An exposed strand flanked by hydrophobic side chains poses a double chemical problem: a binder must satisfy backbone hydrogen bonds while covering the nonpolar surface on either side. The target here, a universal stress protein from Flavobacteriaceae, presented such a site, bordered by polar and charged residues.

Target sequence: MKNILVAIGQTKDAEKLIAQAVKFASYSNGKIWIIHVATPDPDSLIGRESGPQFIYDQRAENRKKEAAFIQNLAQAITQNHNIEAESILVQGAVSKVIREKVDKFNIDLVIAGHRRKDFLYNLFTANNKKDLVDELNVPLLAVPLH

Starting binder: EIEVLFIATFELEDDTFYFIFKRKFKADPGADGEVEELKEEFLELAEAYKELISDEGNASYSYSFYVEERERR

This is the structural model for those sequences.
């Protein structure tokens, strides 16, 4: 258990998710990878990749802020815990992107949040292709988020 | 096809943490041995996590192991 991937969807969740990753990485002398999968642009929901230039500029600036944020988180992990850490910002379908990174970096454990009281129920209903658990082939630690 | 689903549930105060492992593979003669090996690996991980969270309060835990052989559709 050396390579740990932490999937962070919102900045407010980072501390709780990282705390779990630090527990495992400290135990195993492992490495932490922080991934954020960026939300699709509103223009892509309309079926277009181009829109007014000012909307495009705002999207690019937001992605820069997200990248800087997770880079700072990785740096803080190393500074505060002496654990090697890296950050990854990508766009795409969450489960597919995470599976690709699991394979690329030989991830041994994925840590992600859950907010639903019906989390286990969703594991047994087979119609959701967005189910992260179905596509990983490695254990998932699901951390309760508020 | 064989599908395994291993779940370890950890309840700490009002929070519920889940360790989950799910995998699908072919139902061939070696499959039972592979299932048992995966279960042992999962249990080692869950026991390690149990120790890691023991200092944070009174926790309860349970394990569930599901193994299902299914015909494709």

All structures and binding outcomes described here were computed, and none was measured. The binder paired its second strand with the target strand and laid its first helix alongside. Each variant was made from and compared with the reference, the best design up to that point.

## Variant 1: F19Y+F21L

In the binder's second strand, Phe19 lay against target Phe24, Leu109 and Leu141, and Phe21 against target Asn137, Val138 and Pro139. The pair was predicted to be neutral and was not kept. Tyr19 met target Leu109 and Pro139, while Leu21 still covered target Val138 and Pro139, suggesting some latitude in how these surfaces were filled.

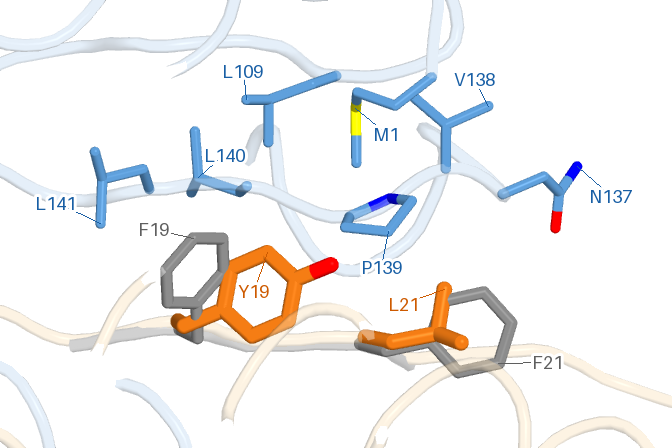
F19Y+F21L near target Leu109, Val138, Pro139 and Leu141, with old side chains gray, new ones orange and target residues blue. These views use one predicted model apiece and draw its polar contacts as dashes; the discussion ignores those that don't recur across predictions.

## Variant 2: L5K

Leu5, in the binder's first strand, rested on target Phe124. Lysine came out level in the prediction, leaving the reference unchanged. It only grazed the ring, so this hydrophobic contact probably contributed little.

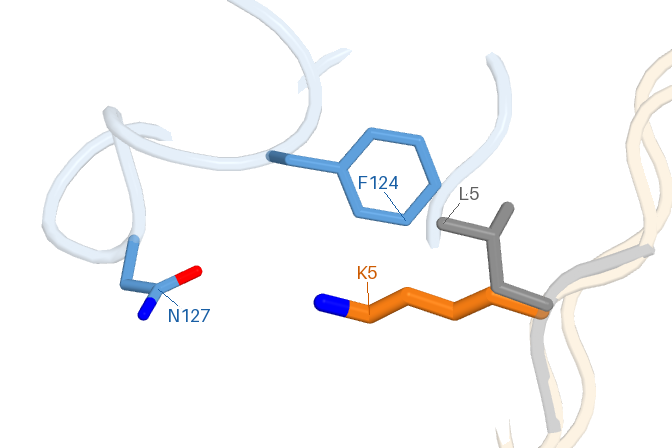
L5K beside target Phe124 and Asn127.

## Variant 3: I53M

Ile53 of the binder helix had no persistent contact with the target. Methionine made no appreciable difference in silico and was dropped. It also failed to engage the target, which probably explains the result.

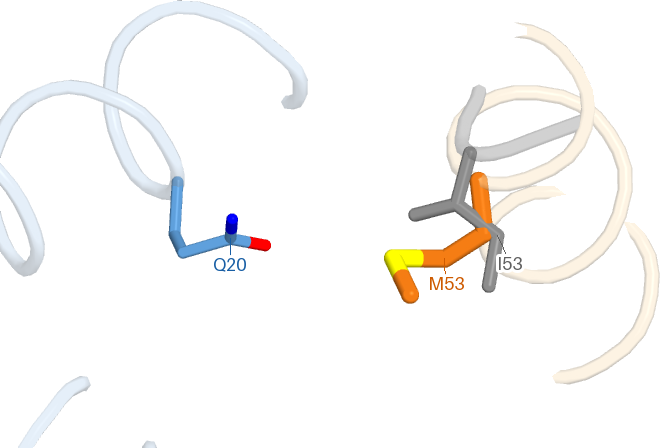
I53M with target Gln20.

## Variant 4: Y18F

Binder Tyr18, in the pairing strand, nestled among target His114, Phe119, Leu120 and Ala142, sharing a backbone hydrogen bond with the last. The predicted effect was neutral, and tyrosine stayed. Phenylalanine preserved all these contacts, implying that the hydroxyl was dispensable.

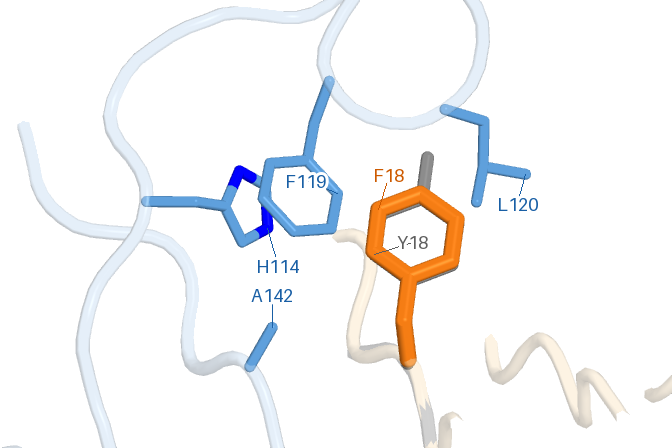
Y18F among target His114, Phe119, Leu120 and Ala142.

## Variant 5: R23H

Further along that strand, binder Arg23 hydrogen-bonded to the backbone of target Asn137. By the model, the variant was about as likely to bind as the reference, which stood. Histidine also hydrogen-bonded to Asn137, so a shorter polar side chain apparently sufficed.

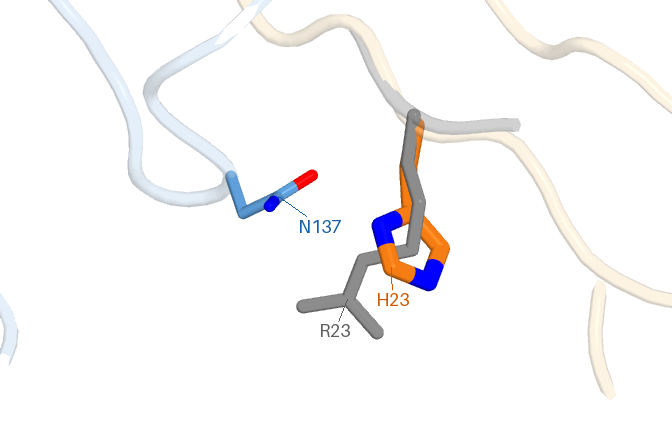
R23H next to target Asn137.

## Variant 6: F17S+F19W

Phe17 of the binder's pairing strand contacted target Gln20, Val143 and Pro144, while binder Phe19 covered target Phe24, Leu109 and Leu141. This variant came out far behind in the prediction and was discarded.

Ser17 retained only target Pro144, and Trp19 reached target Lys16, Gln20, Leu141, Val143 and Pro144. The binder shifted, losing its first-strand contacts with target Leu120 and Phe124. The bulky indole may have moved toward the space vacated by binder Phe17, although the two mutations' effects could not be separated.

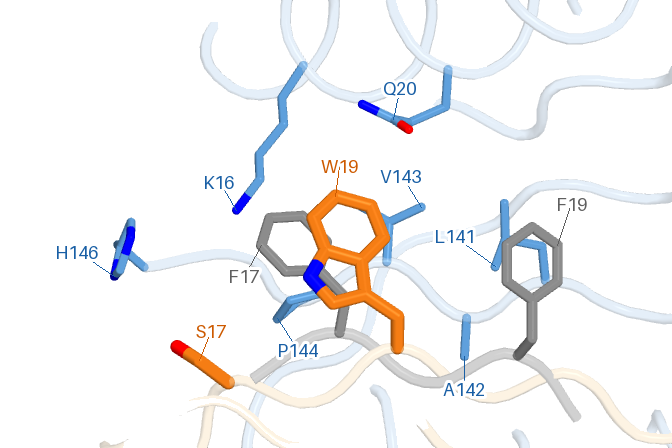
F17S+F19W near target Lys16, Gln20, Leu141, Val143 and Pro144, with the old binder superposed on the new pose.

## Variant 7: I20W+A48G

Binder Ile20 sat against target Phe119, Leu123 and Val133 and paired through its backbone with target Leu140. In the binder helix, Ala48 touched target Tyr27. The variant underperformed in silico and was rejected.

Trp20 kept the backbone bond and contacted target Leu123, Val133 and Leu140, but not Phe119. Binder Gly48 made no lasting contact, and binder Lys22 came off target Val133. An oversized indole, the lost methyl group or glycine's tendency to loosen helices could each have contributed.

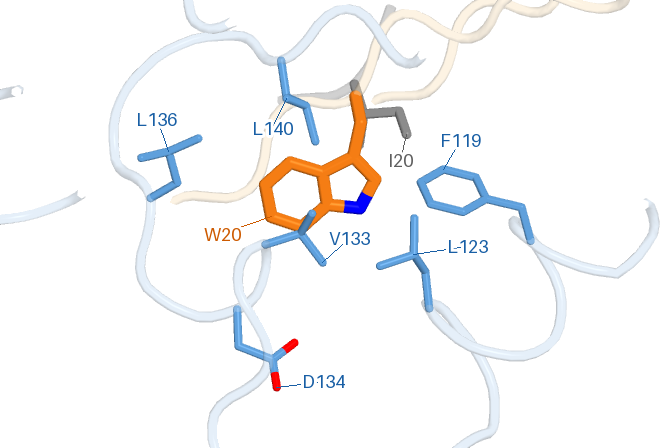
I20W among target Phe119, Leu123, Val133 and Leu140.

## Variant 8: Y49I

From the binder helix, Tyr49 hydrogen-bonded to target Gln20 and leaned on target Phe24 and Leu141. The mutation was predicted to be deleterious, so tyrosine remained. Isoleucine reached only Phe24, and binder Phe19 lost its contacts with target Phe24, Leu109 and Leu141. The tyrosine probably served both to link polar and nonpolar parts of the site and to support neighboring packing, roles beyond a shorter aliphatic side chain.

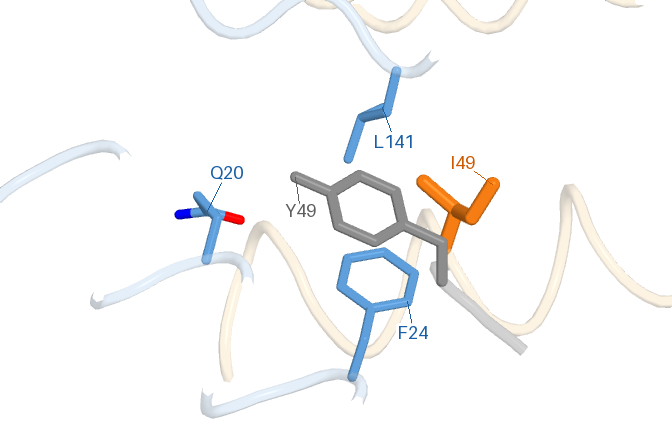
Y49I facing target Gln20, Phe24 and Leu141.

## Variant 9: F17N+F21Y

On the same face of the binder's pairing strand, Phe17 covered target Gln20, Val143 and Pro144, and Phe21 covered target Asn137, Val138 and Pro139. The predicted effect was negative, and neither mutation was retained.

Asn17 merely brushed its surroundings, whereas Tyr21 held on to target Val138 and Pro139. Binder Thr16 lost its hydrogen bond to target His114, and binder Tyr18 its packing against target His114 and Ala142. These losses clustered around position 17, making the small polar asparagine the likelier cause, though it was not tested alone.

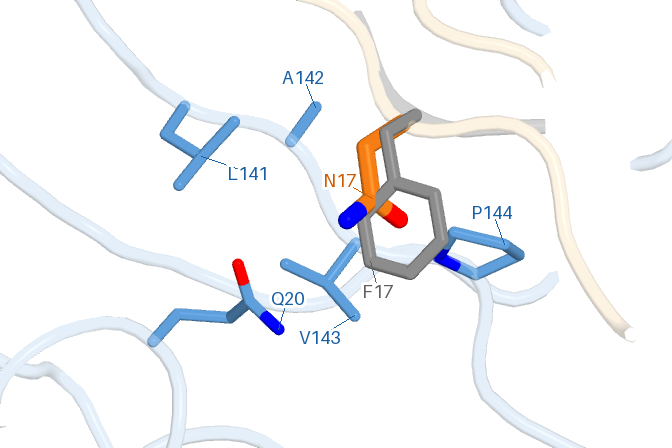
F17N near target Gln20, Val143 and Pro144.

## Variant 10: D15E+F17S

Early in the pairing strand, binder Asp15 formed a salt bridge with target Lys16 and touched target Pro144. Binder Phe17 occupied the adjoining target patch of Gln20, Val143 and Pro144. The variant was much less likely to bind, by the model, and was set aside.

Glu15 hydrogen-bonded to target Gln20 in place of the salt bridge, and Ser17 scarcely reached the target. The binder moved, giving up contacts with target His114, Leu120 and Phe124. As both F17S variants changed pose, the missing ring was a plausible common cause, although each carried a second mutation.

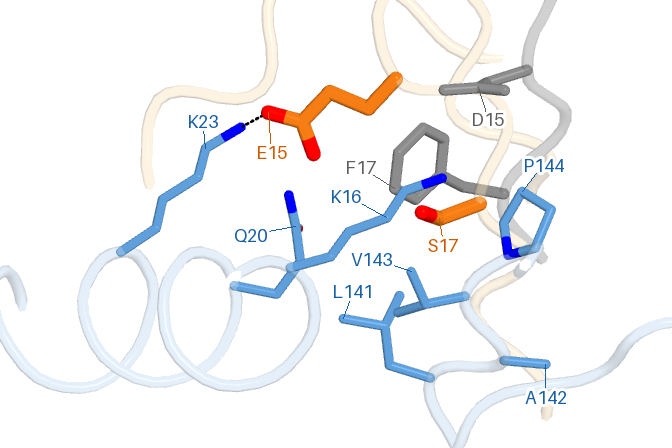
D15E+F17S with target Lys16, Gln20, Val143 and Pro144.

## Variant 11: I20L

Ile20 projected from the binder's pairing strand onto target Phe119, Leu123 and Val133. Leucine performed on a par with it in silico and was not adopted. It traded target Val133 for Leu140 while keeping the other contacts and the backbone bond, so similar aliphatic bulk seemed adequate.

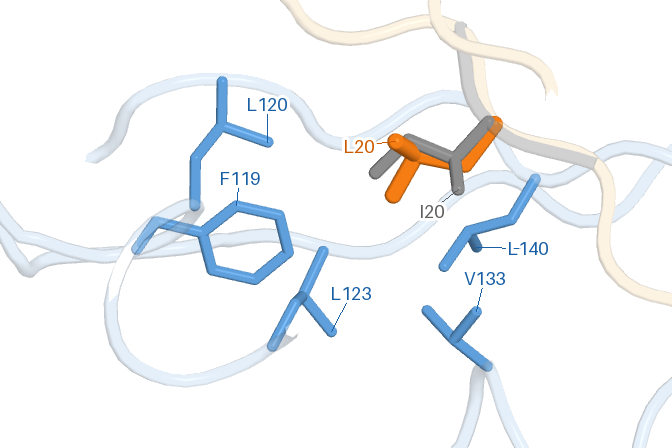
I20L among target Phe119, Leu123, Val133 and Leu140.

## Variant 12: E56D+Y66R

Glu56 of the binder helix formed a salt bridge with target Lys23, and Tyr66 of the binder's third strand lay on target Phe124. The prediction placed the variant level with the reference, which was retained. Asp56 kept the salt bridge and Arg66 the ring contact, presumably because the first conserved the charge and the second could lay its long side chain against an aromatic face.

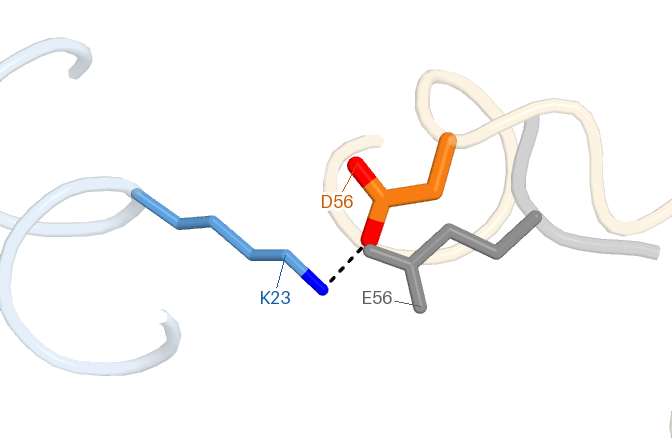
E56D opposite target Lys23.

## Variant 13: A48L+E68R

Ala48 in the binder helix touched target Tyr27, whereas Glu68 in the binder's third strand had no stable target contact. The variant came out ahead in the prediction and became the reference, carrying both mutations forward.

Leu48 spanned target Phe24 and Tyr27, while Arg68 remained unengaged. Binder Asp55 gained a salt bridge to target Lys23 and binder Glu56 a hydrogen bond to target Gln20, although binder Leu52 left target Tyr27. Fuller hydrophobic coverage of the aromatic pair was a likely explanation, but an indirect effect of the charge reversal could not be excluded.

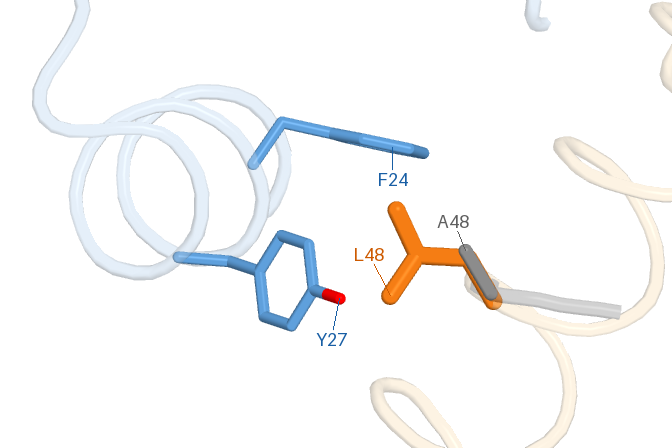
A48L beside target Phe24 and Tyr27.

## Variant 14: F19L

Phe19, midway along the binder's pairing strand, still contacted target Phe24, Leu109 and Leu141. The leucine variant outperformed the reference in silico and replaced it.

Leu19 touched only target Leu141, and binder Phe21 lost target Asn137, so the contacts did not explain the gain. A smaller side chain may have fitted more comfortably now that binder Leu48 also reached target Phe24, but this remained conjecture.

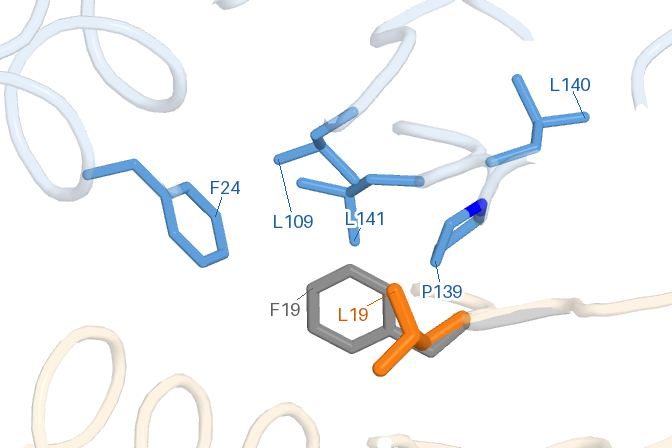
F19L near target Phe24, Leu109 and Leu141.

## Variant 15: T16I

Thr16, in the binder's pairing strand, made a backbone hydrogen bond to target His114. Isoleucine was predicted to be neutral and was not carried forward. The bond persisted, as might be expected of an interaction that did not use the binder's side chain.

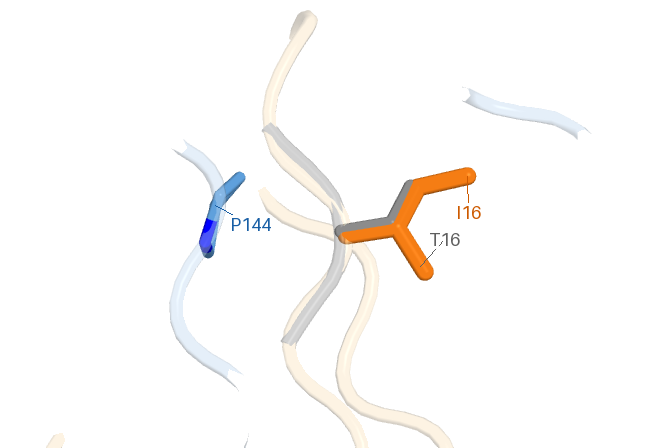
T16I with target Pro144.

## Variant 16: L5M

Binder Leu5 reached from the first strand to target Phe124. Methionine came out neither ahead nor behind in the prediction, and leucine stayed. The new side chain only skimmed target Leu123 and Phe124, suggesting again that close packing here was optional.

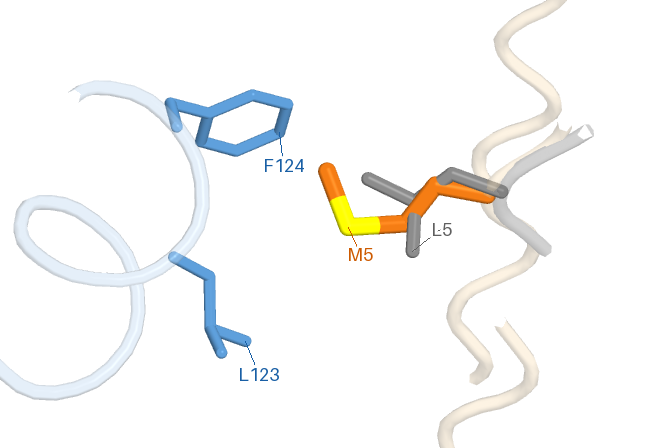
L5M beside target Leu123 and Phe124.

## Variant 17: F17Y+R23E

In the binder's pairing strand, Phe17 lay on target Gln20, Val143 and Pro144, and Arg23 bonded to the backbone of target Asn137. The combined predicted effect was negligible, and the reference held.

Tyr17 preserved the ring's contacts, unlike serine or asparagine, supporting a preference for aromatic bulk. Glu23 lost the hydrogen bond and only grazed target Leu136 and Asn137. The bonds from binder Asp55 to target Lys23 and from binder Glu56 to target Gln20 also disappeared, so these polar links were probably secondary.

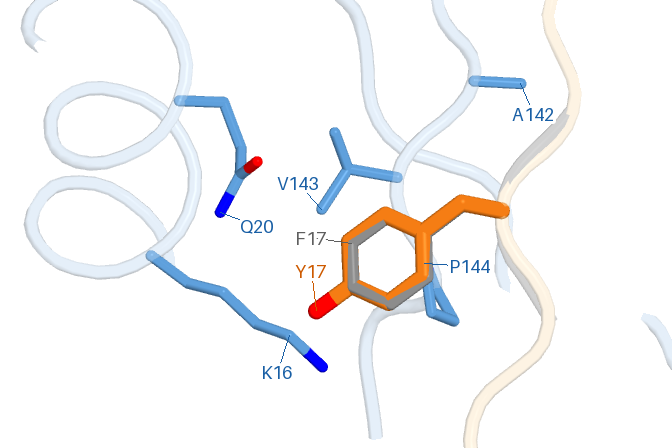
F17Y near target Gln20, Val143 and Pro144.

## Variant 18: F21Y+K22R

Late in the pairing strand, binder Phe21 covered target Val138 and Pro139, while binder Lys22 lay along target Val133 and Asp134, forming a salt bridge with the latter. By the model, binding was about equally likely, and neither mutation was kept. Tyr21 added target Asn137, and Arg22 retained only target Val133. Binder Lys24 took over the salt bridge to target Asp134, which may have offset the loss.

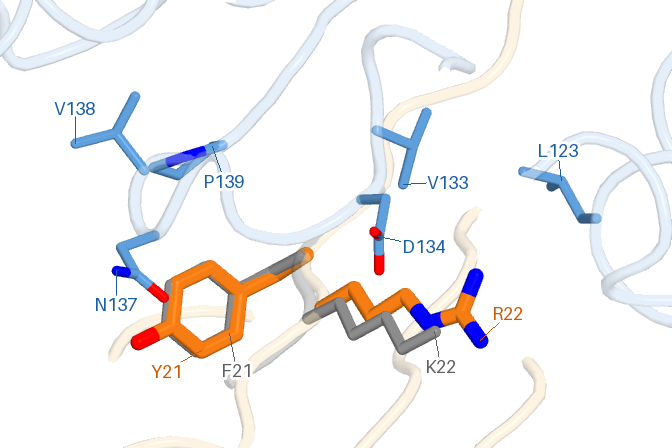
F21Y+K22R with target Val133, Asp134, Asn137, Val138 and Pro139.

## Final design and target preferences

The best design overall was A48L+E68R+F19L, which outperformed the starting binder in silico and had a confidently predicted interface.

Final binder: EIEVLFIATFELEDDTFYLIFKRKFKADPGADGEVEELKEEFLELAELYKELISDEGNASYSYSFYVRERERR

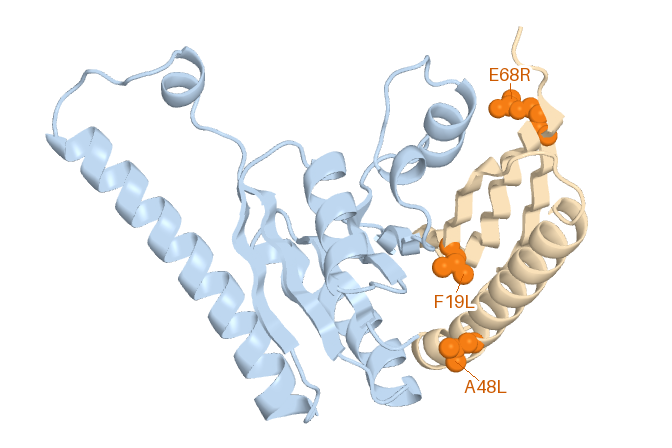
The final complex, with the target pale blue, the binder pale orange and the side chains changed by A48L+E68R+F19L as orange spheres.

The predictions favored a binder strand paired through positions 18 and 20 with the backbone of target Ala142 and Leu140. Along it, they favored an aromatic ring at 17 over target Val143 and Pro144, and leucine at 19 against target Leu141, at least alongside A48L+E68R. Tyrosine or phenylalanine served at 18, isoleucine or leucine at 20, and a ring or leucine at 21.

On the binder helix, the predictions favored tyrosine at 49, bridging target Gln20, Phe24 and Leu141, and probably leucine at 48 against target Phe24 and Tyr27. Binder positions 5, 16, 22, 23, 53, 56 and 66 tolerated the substitutions tried.

The model disfavored isoleucine at 49, the I20W+A48G combination and every variant with a small polar residue at 17. F19W and D15E appeared only with F17S, so their individual effects remained unresolved.